# Minibinder variants against GreA

The target was the bacterial transcription elongation factor GreA.

Target sequence: MKKNYLSKEGYERLDNELRDLKTRGRREIAEEIAEARAKGDLSENAEYDAAKEAQGHLESRIAELENTLATSSIIDEKNIDDTKAYLLSTVTILNHNTNKEMQYTLVSKDEADFKAKKISVDSPIGQAILGKEVGDVVEADVPAGKLKLEIKKIERR

Starting binder: SKKERMLRLLAEVKAEVARLKKEGLSREEAVRAITRQFKRLIPVFGDDYELPIFFMVDATADGGTARKVLDLAEEALEYLQREVEAQ

Structure prediction before any mutation:
């Protein structure tokens, strides 16, 4: 299912438009239809047809907004912290057990590739690193045991 | 030589993974078996390979099905063999 991503301000703007259409918009269209019907001639039929067409466009826009808002995830763009490890971050990590450093890139599960040093954010190692900052020491429970890792550097594209 | 020991151990582990593919293991059984086999590599391969090996086990365990787990394990072992041969 496709998800839409909106800023908080974007969501509020669309929600306000939806409310306006469902109240003022519907009321105005109902008034236009009623006025067209009251005239009662050939000219009235053309006005009535136009009003009904406008009603259709209004209801179509309402349905579109309702779906967009129902399927949207809100992203706070002002609070994205570039100092933290996220998807597509390349992290240099120190293995405290061996004092060796390795560099890995956080990717989606479908893009994971041990040959290219790409780890899934859904893996135990990826989950332990996700959201962490330089200097953080984390423990990852992997099938082979526990790793004690320190984040030494975070780079983004 | 160390290179010869590494390649000999890889051949043993690769043979064991091939055997495991024939046993009809559950996903969980496959993960446990692969984990045990890959951990055999660490004492011989050394500190430079510990994190890479743990990462490889982690990646294979995330394979979804027993078949995929074992296929990924074979791929990882082939990669390690090429790395060792290039030394």
């Amino acid at each position: 299912m496709k998800k839409n991503y909106l800023s908080k301000e974007g969501y509020e703007r669309l929600d306000n438009e939806l409310r306006d259409l469902k109240t003022r918009g519907r009321r105005e269209i109902a008034e236009e239809i009623a006025e067209a019907r009251a005239k009662g001639d050939l000219s009235e039929n053309a006005e009535y047809d136009a009003a009904k067409e406008a009603q259709g466009h209004l209801e179509s826009r309402i349905a579109e907004l309702e779906n967009t808002l129902a399927t949207s995830s809100i992203i706070d763009e002002k609070n994205i912290d570039d100092t933290k490890a996220y998807l597509l971050s390349t992290v240099t990590i120190l293995n405290h057990n061996t004092n060796k450093e390795m560099q890995y890139t956080l990717v989606s599960k479908d893009e994971a590739d041990f040959k290219a040093k790409k780890i899934s954010v859904d893996s135990p190692i990826g989950q332990a690193i996700l959201g962490k900052e330089v200097g953080d020491v984390v423990e990852a429970d992997v099938p082979a045991g526990k790793l004690k890792l320190e984040i030494k550097k975070i780079e983004r594209r | 030589s160390k290179k010869e020991r590494m390649l000999r151990l890889l051949a043993e582990v690769k043979a064991e993974v091939a055997r495991l593919k024939k046993e009809g293991l559950s996903r969980e059984e496959a993960v446990r078996a692969i984990t045990r086999q890959f951990k055999r590599l660490i004492p011989v391969f050394g500190d430079d390979y510990e994190l890479p090996i743990f990462f490889m086990v982690d990646a294979t365990a995330d394979g979804g099905t027993a078949r995929k787990v074992l296929d990924l394990a074979e791929e990882a072992l082939e990669y390690l063999q090429r790395e060792v041969e290039a030394q």

All structures and binding effects were computed, not measured.

## Step 1: V31L/M56W/E75I

For the binder carrying V31L/M56W/E75I, predicted association was strongly disfavored relative to the start, which remained the working design. Binder M56 had rested against target F114, while V31 and E75 only grazed target P143 and F114, respectively. The variant could not be placed reliably. Tryptophan may have crowded F114, but no edit was isolated.

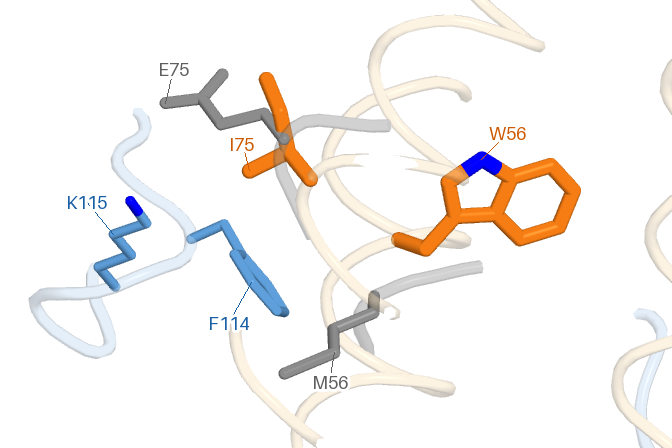
M56W and E75I near target F114 and K115, with old side chains gray, new ones orange and target residues blue. Only one of the repeated predictions is pictured each time, with dashes for its possible hydrogen bonds; the discussion ignores those that don't recur across predictions.

## Step 2: F55I/T60I

With F55I/T60I applied, predicted binding was enhanced, and both edits were kept. Binder I55 met target Y104, I119 and I125 as phenylalanine had, suggesting that this hydrophobic patch needed no aromatic partner. Position 60 made no lasting contact before or after. Elsewhere, binder E50 gained a hydrogen bond to target N97.

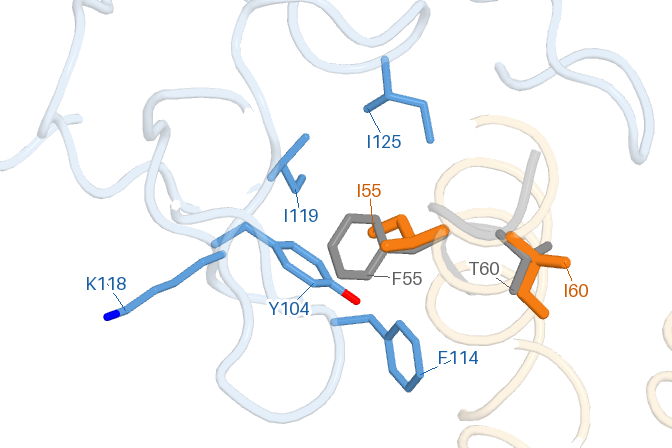
F55I and T60I, shown with target Y104, I119 and I125.

## Step 3: L51N/D58Y

The L51N/D58Y variant was modelled as a much weaker binder than the working design and was dropped. Binder L51 had touched target Y104, L147 and L149, and binder D58 had met target P124, I125 and V142. No dependable complex emerged, perhaps because asparagine was too polar or tyrosine too bulky.

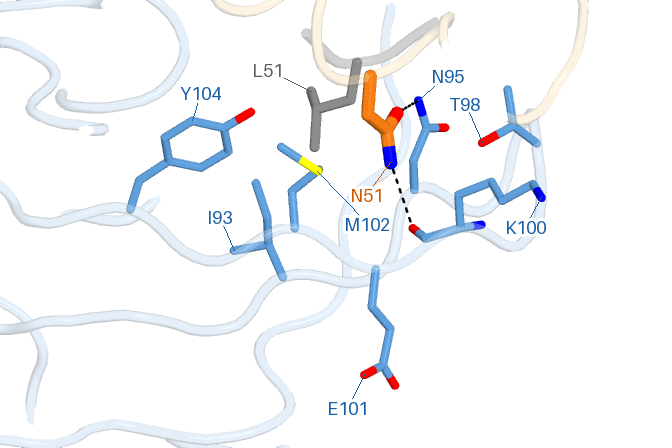
L51N among target I93, N95, M102 and Y104.

## Step 4: D48G/I55P/A61G

For D48G/I55P/A61G, computed association was heavily disfavored, and the edits were discarded. They removed binder D48's salt bridge to target K100 and the A61 methyl that touched target P143. The binding arrangement was unresolved, but a proline and two glycines plausibly destabilized helix 3, the binder's main contact helix.

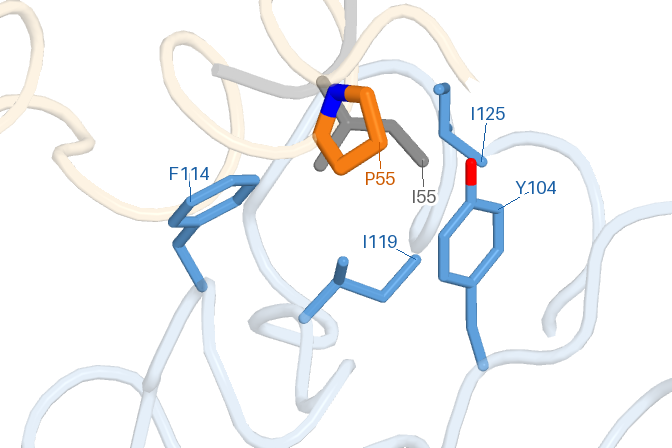
I55P beside target Y104, I119 and I125.

## Step 5: K39W

With K39W applied, expected binding was reduced, so lysine stayed. From helix 2, binder K39 had lain against target A144 and hydrogen-bonded to its backbone. Tryptophan touched target P143 instead, and binder L51 lost target L147. The ring apparently did not repay the loss of the flexible lysine's contacts.

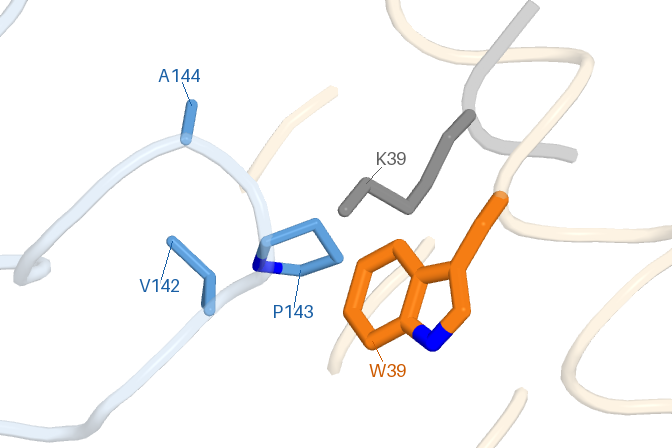
K39W near target V142, P143 and A144.

## Step 6: L51M

The L51M variant was predicted to be the weaker binder and was set aside. Methionine kept target Y104 and L149 and reached I93 and M102, but gave up L147. Binder E50 also lost its bond to target N97. Branched leucine probably fitted this hydrophobic site better than a flexible, unbranched chain.

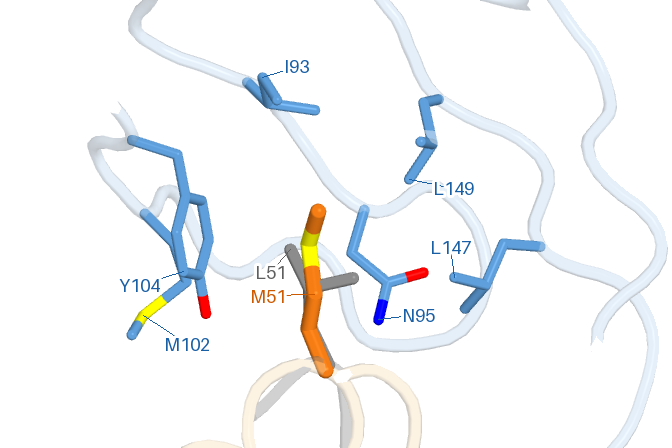
L51M among target I93, M102, Y104, L147 and L149.

## Step 7: I55N

For the binder carrying I55N, modelled association was strongly disfavored, and isoleucine stayed. Binder I55 had nestled against target Y104, I119 and I125, whereas the variant had no convincing placement. Burying a polar amide there likely cost hydrogen bonds to water without replacing them.

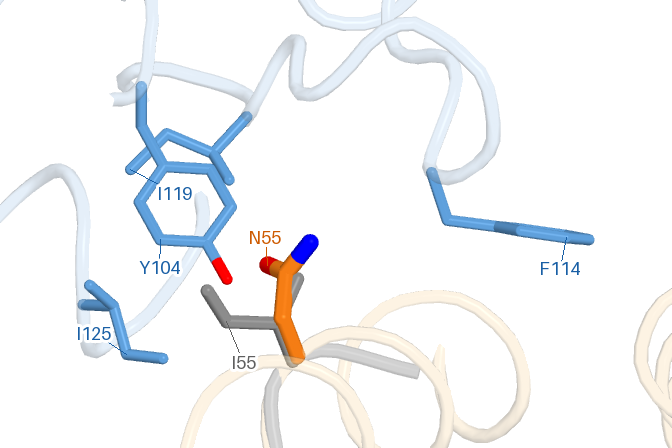
I55N beside target Y104, I119 and I125.

## Step 8: D47N/F54W/M56Y

With D47N/F54W/M56Y applied, predicted binding fell sharply, and none was kept. Binder D47 had contacted target T98 and K100, binder F54 had covered target V142, A144, G145 and L147, and binder M56 had met target F114. The larger rings may have overfilled the interface, though no reliable structure was available to show it.

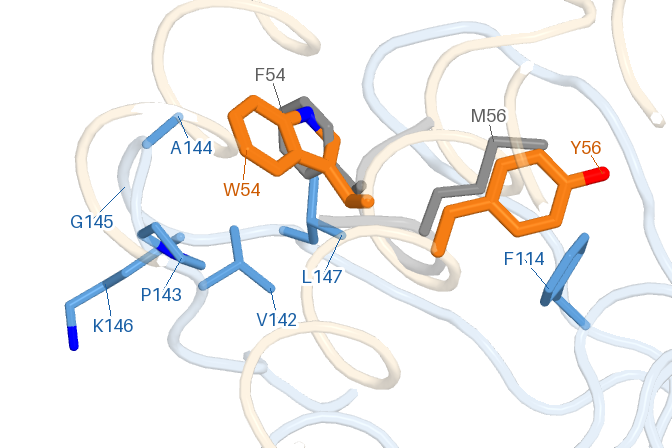
F54W and M56Y with target F114, V142, A144 and L147.

## Step 9: E50V/A76I

The E50V/A76I variant was computed to bind more weakly and was dropped. Valine still touched target T98 but could not make binder E50's hydrogen bonds to target N95 and N97. On helix 4, binder I76 met target F114 as alanine had, while neighboring E75 lost a salt bridge to target K115. These polar losses offered a plausible explanation.

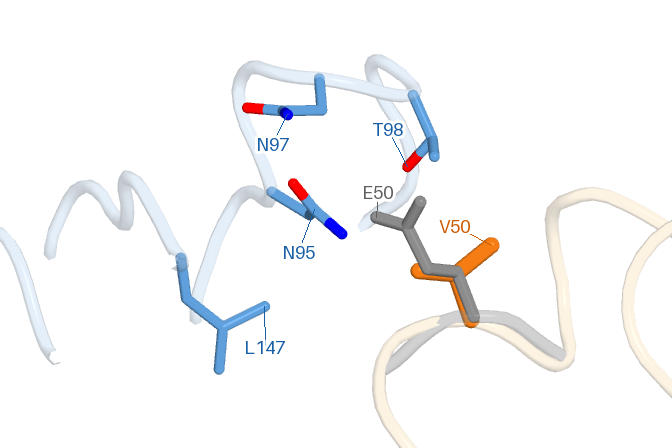
E50V near target N95, N97 and T98.

## Step 10: V57F/D58L

For V57F/D58L, predicted association was greatly disfavored, leaving the working design unchanged. Binder V57 had adjoined target P143 and A144, and binder D58 sat by target P124 and I125, at the start of a helix. With no trustworthy complex, the cause was uncertain. Aspartate generally suits the exposed backbone NH groups at a helix start, which leucine cannot satisfy.

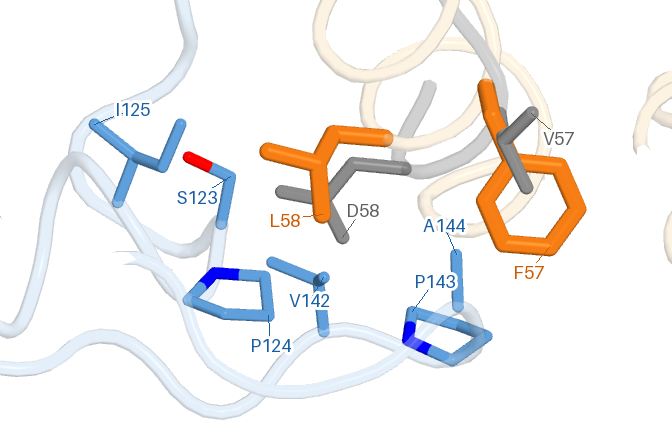
V57F and D58L with target P124, I125, P143 and A144.

## Step 11: D62M

With D62M applied, modelled binding was enhanced, and the edit joined the working design. Binder D62 had formed a salt bridge with target K109. Methionine instead lay along K109, D122 and S123, and binder D58 gained a hydrogen bond to target S123. Broader packing seemingly outweighed the charge pair, and removing an acid near D122 may also have helped.

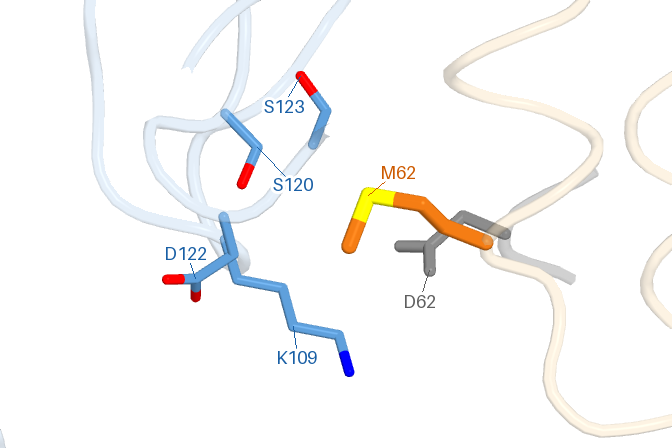
D62M beside target K109, D122 and S123.

## Step 12: E50K/V57L/Y79F

The E50K/V57L/Y79F variant was the weaker binder in prediction and was not retained. Binder K50 lost glutamate's hold on target N95, N97 and T98, possibly because lysine's ammonium group cannot accept hydrogen bonds. Binder D47 also left target T98 and K100. Binder L57 only brushed target P143 and A144, while binder F79 kept target K115.

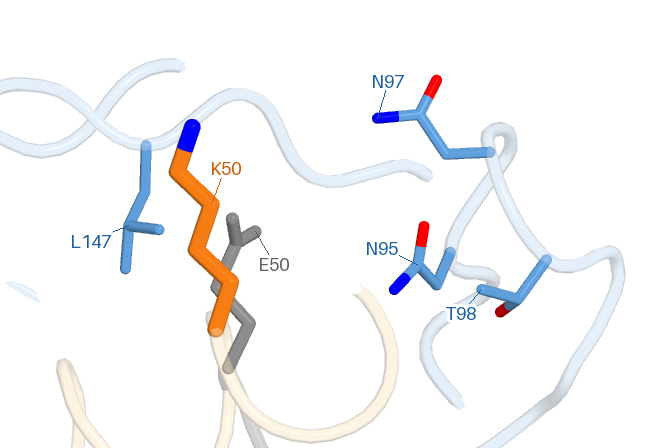
E50K near target N95, N97 and T98.

## Step 13: D48A/E50L/I55V

For the binder carrying D48A/E50L/I55V, expected association was strongly disfavored, and the edits were dropped. Alanine touched target K100 without the salt bridge, leucine traded hydrogen bonds to target N95 and N97 for contact with L147, and valine fell short of target I125. Nonpolar contact apparently could not replace the polar pairings, though the edits were not separated.

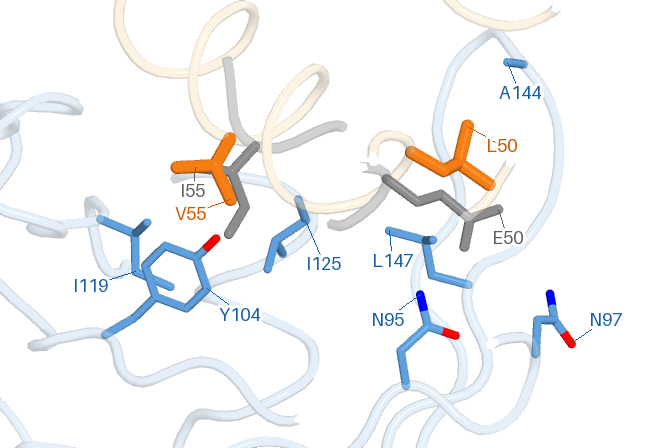
E50L and I55V with target N95, N97, Y104, I125 and L147.

## Step 14: T35F/L51Y

With T35F/L51Y applied, computed binding was greatly reduced, and neither edit was kept. Binder T35 had touched target A144, and binder L51 had sat among target M102, Y104, L147 and L149. No credible bound arrangement was found, perhaps because one or both sites lacked room for a ring.

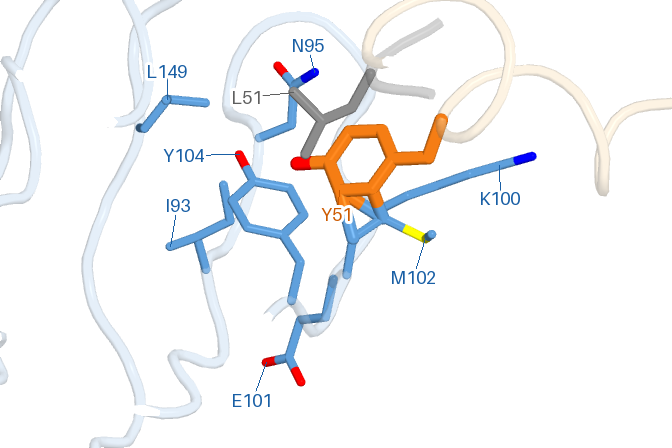
L51Y among target I93, M102, Y104 and L149.

## Step 15: M62S

The M62S variant was predicted to bind more weakly, so methionine stayed. Serine lost the contacts with target K109, D122 and S123, and binder D58 lost hydrogen bonds to target S123 and the I125 backbone. Methionine's reach therefore seemed to matter beyond simply being uncharged.

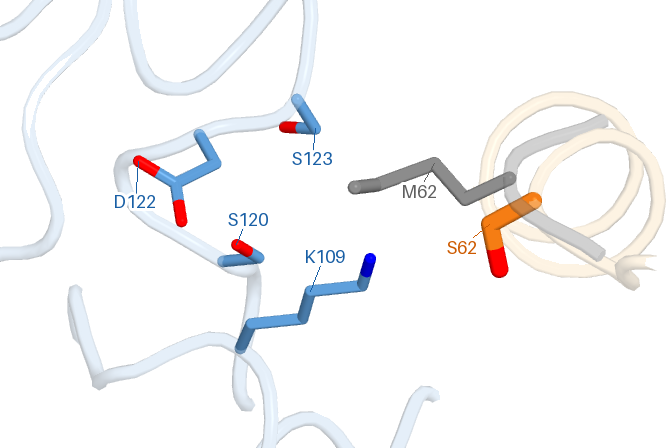
M62S beside target K109, D122 and S123.

## Step 16: F54M/I55T/A59Q

For F54M/I55T/A59Q, predicted association was favored over the working design, and all three edits were carried forward. Binder M54 retained phenylalanine's target partners, V142, A144, G145 and L147. Binder T55 kept target Y104 and I125 but released I119. Unlike asparagine, threonine has a branch bearing a methyl group, which may explain why it was tolerated here.

Binder A59 had scarcely reached target F114, whereas glutamine covered target I119 and hydrogen-bonded to S123 and the S120 backbone. These bonds could have contributed, but the gain belonged to the edits together.

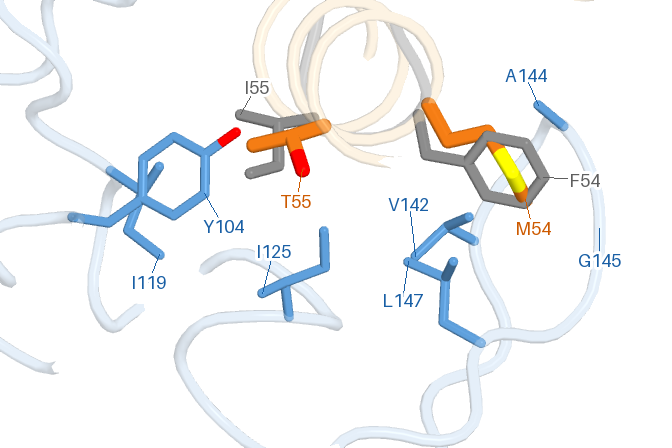
F54M and I55T with target Y104, I125, V142 and L147.

## Step 17: M54Y/T55V/K68E

With M54Y/T55V/K68E applied, modelled binding was reduced, and the working design stood. Tyrosine lost target G145, valine regained target I119, and binder position 68 had no persistent contact either way. Binder L51 lost target I93 and N95, yet hydrogen bonds to the target backbone appeared elsewhere. These mixed changes did not clearly explain the result.

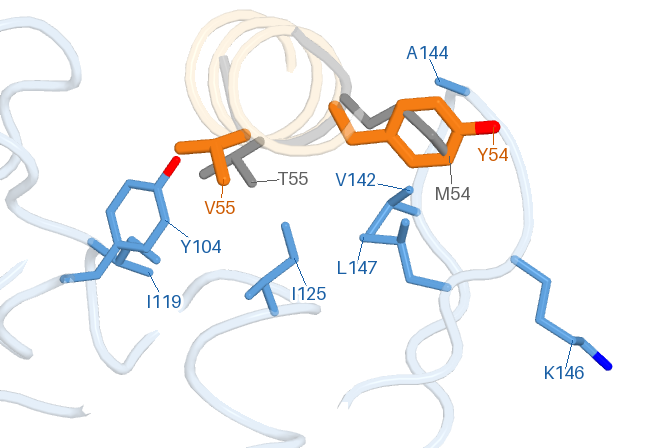
M54Y and T55V with target Y104, I119, V142 and L147.

## Step 18: M54R/D58A

The M54R/D58A variant was a far weaker predicted binder and was rejected. Arginine bonded to the target A144 backbone and kept L147, but left V142 and G145. Alanine touched only target V142, lacking aspartate's bonds to target S123 and the I125 backbone. Binder Q59 also lost its bond to S123, so a broken polar network probably contributed.

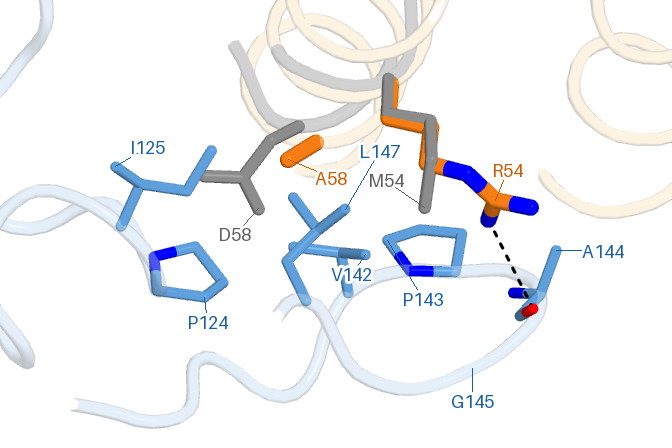
M54R and D58A with target I125, V142, A144 and L147.

## The resulting design: F54M/F55T/A59Q/T60I/D62M

The best design came from step 16 and was predicted to bind far better than the start.

Final binder: SKKERMLRLLAEVKAEVARLKKEGLSREEAVRAITRQFKRLIPVFGDDYELPIMTMVDQIAMGGTARKVLDLAEEALEYLQREVEAQ

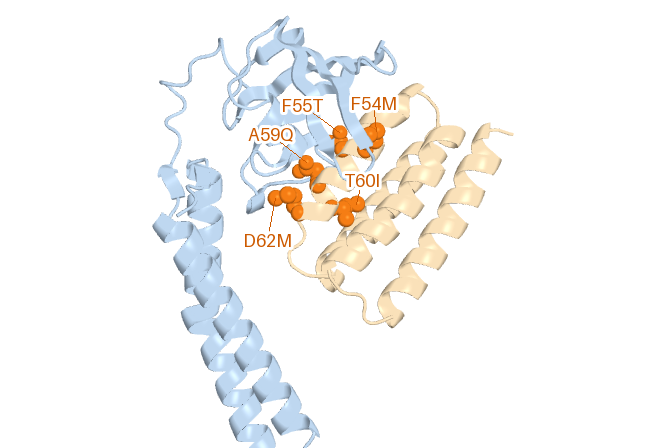
The whole final complex, with GreA pale blue, the binder pale orange and side chains that differ from the start as orange spheres.

## What GreA wanted from a binder

The predictions favored an interface carried by binder helix 3, with moderately sized side chains at its center. These were leucine at 51 against target Y104, L147 and L149, methionine or phenylalanine at 54 against target V142 and L147, and methionine at 56 against target F114. Binder position 55 accepted isoleucine, or threonine alongside M54 and Q59. At 62, methionine was preferred to both aspartate and serine.

Favored designs also kept matched polar partners: binder D48 with target K100, binder E50 with target N95, and binder D58 and Q59 with target S123 and the nearby backbone.

Single edits argued against tryptophan at binder position 39, methionine at 51 and especially asparagine at 55. Less certainly, because the edits came in groups, the predictions disfavored added aromatic bulk at 51, 54 and 56 to 58, loss of the acids at 48, 50 and 58, and proline or glycine within helix 3.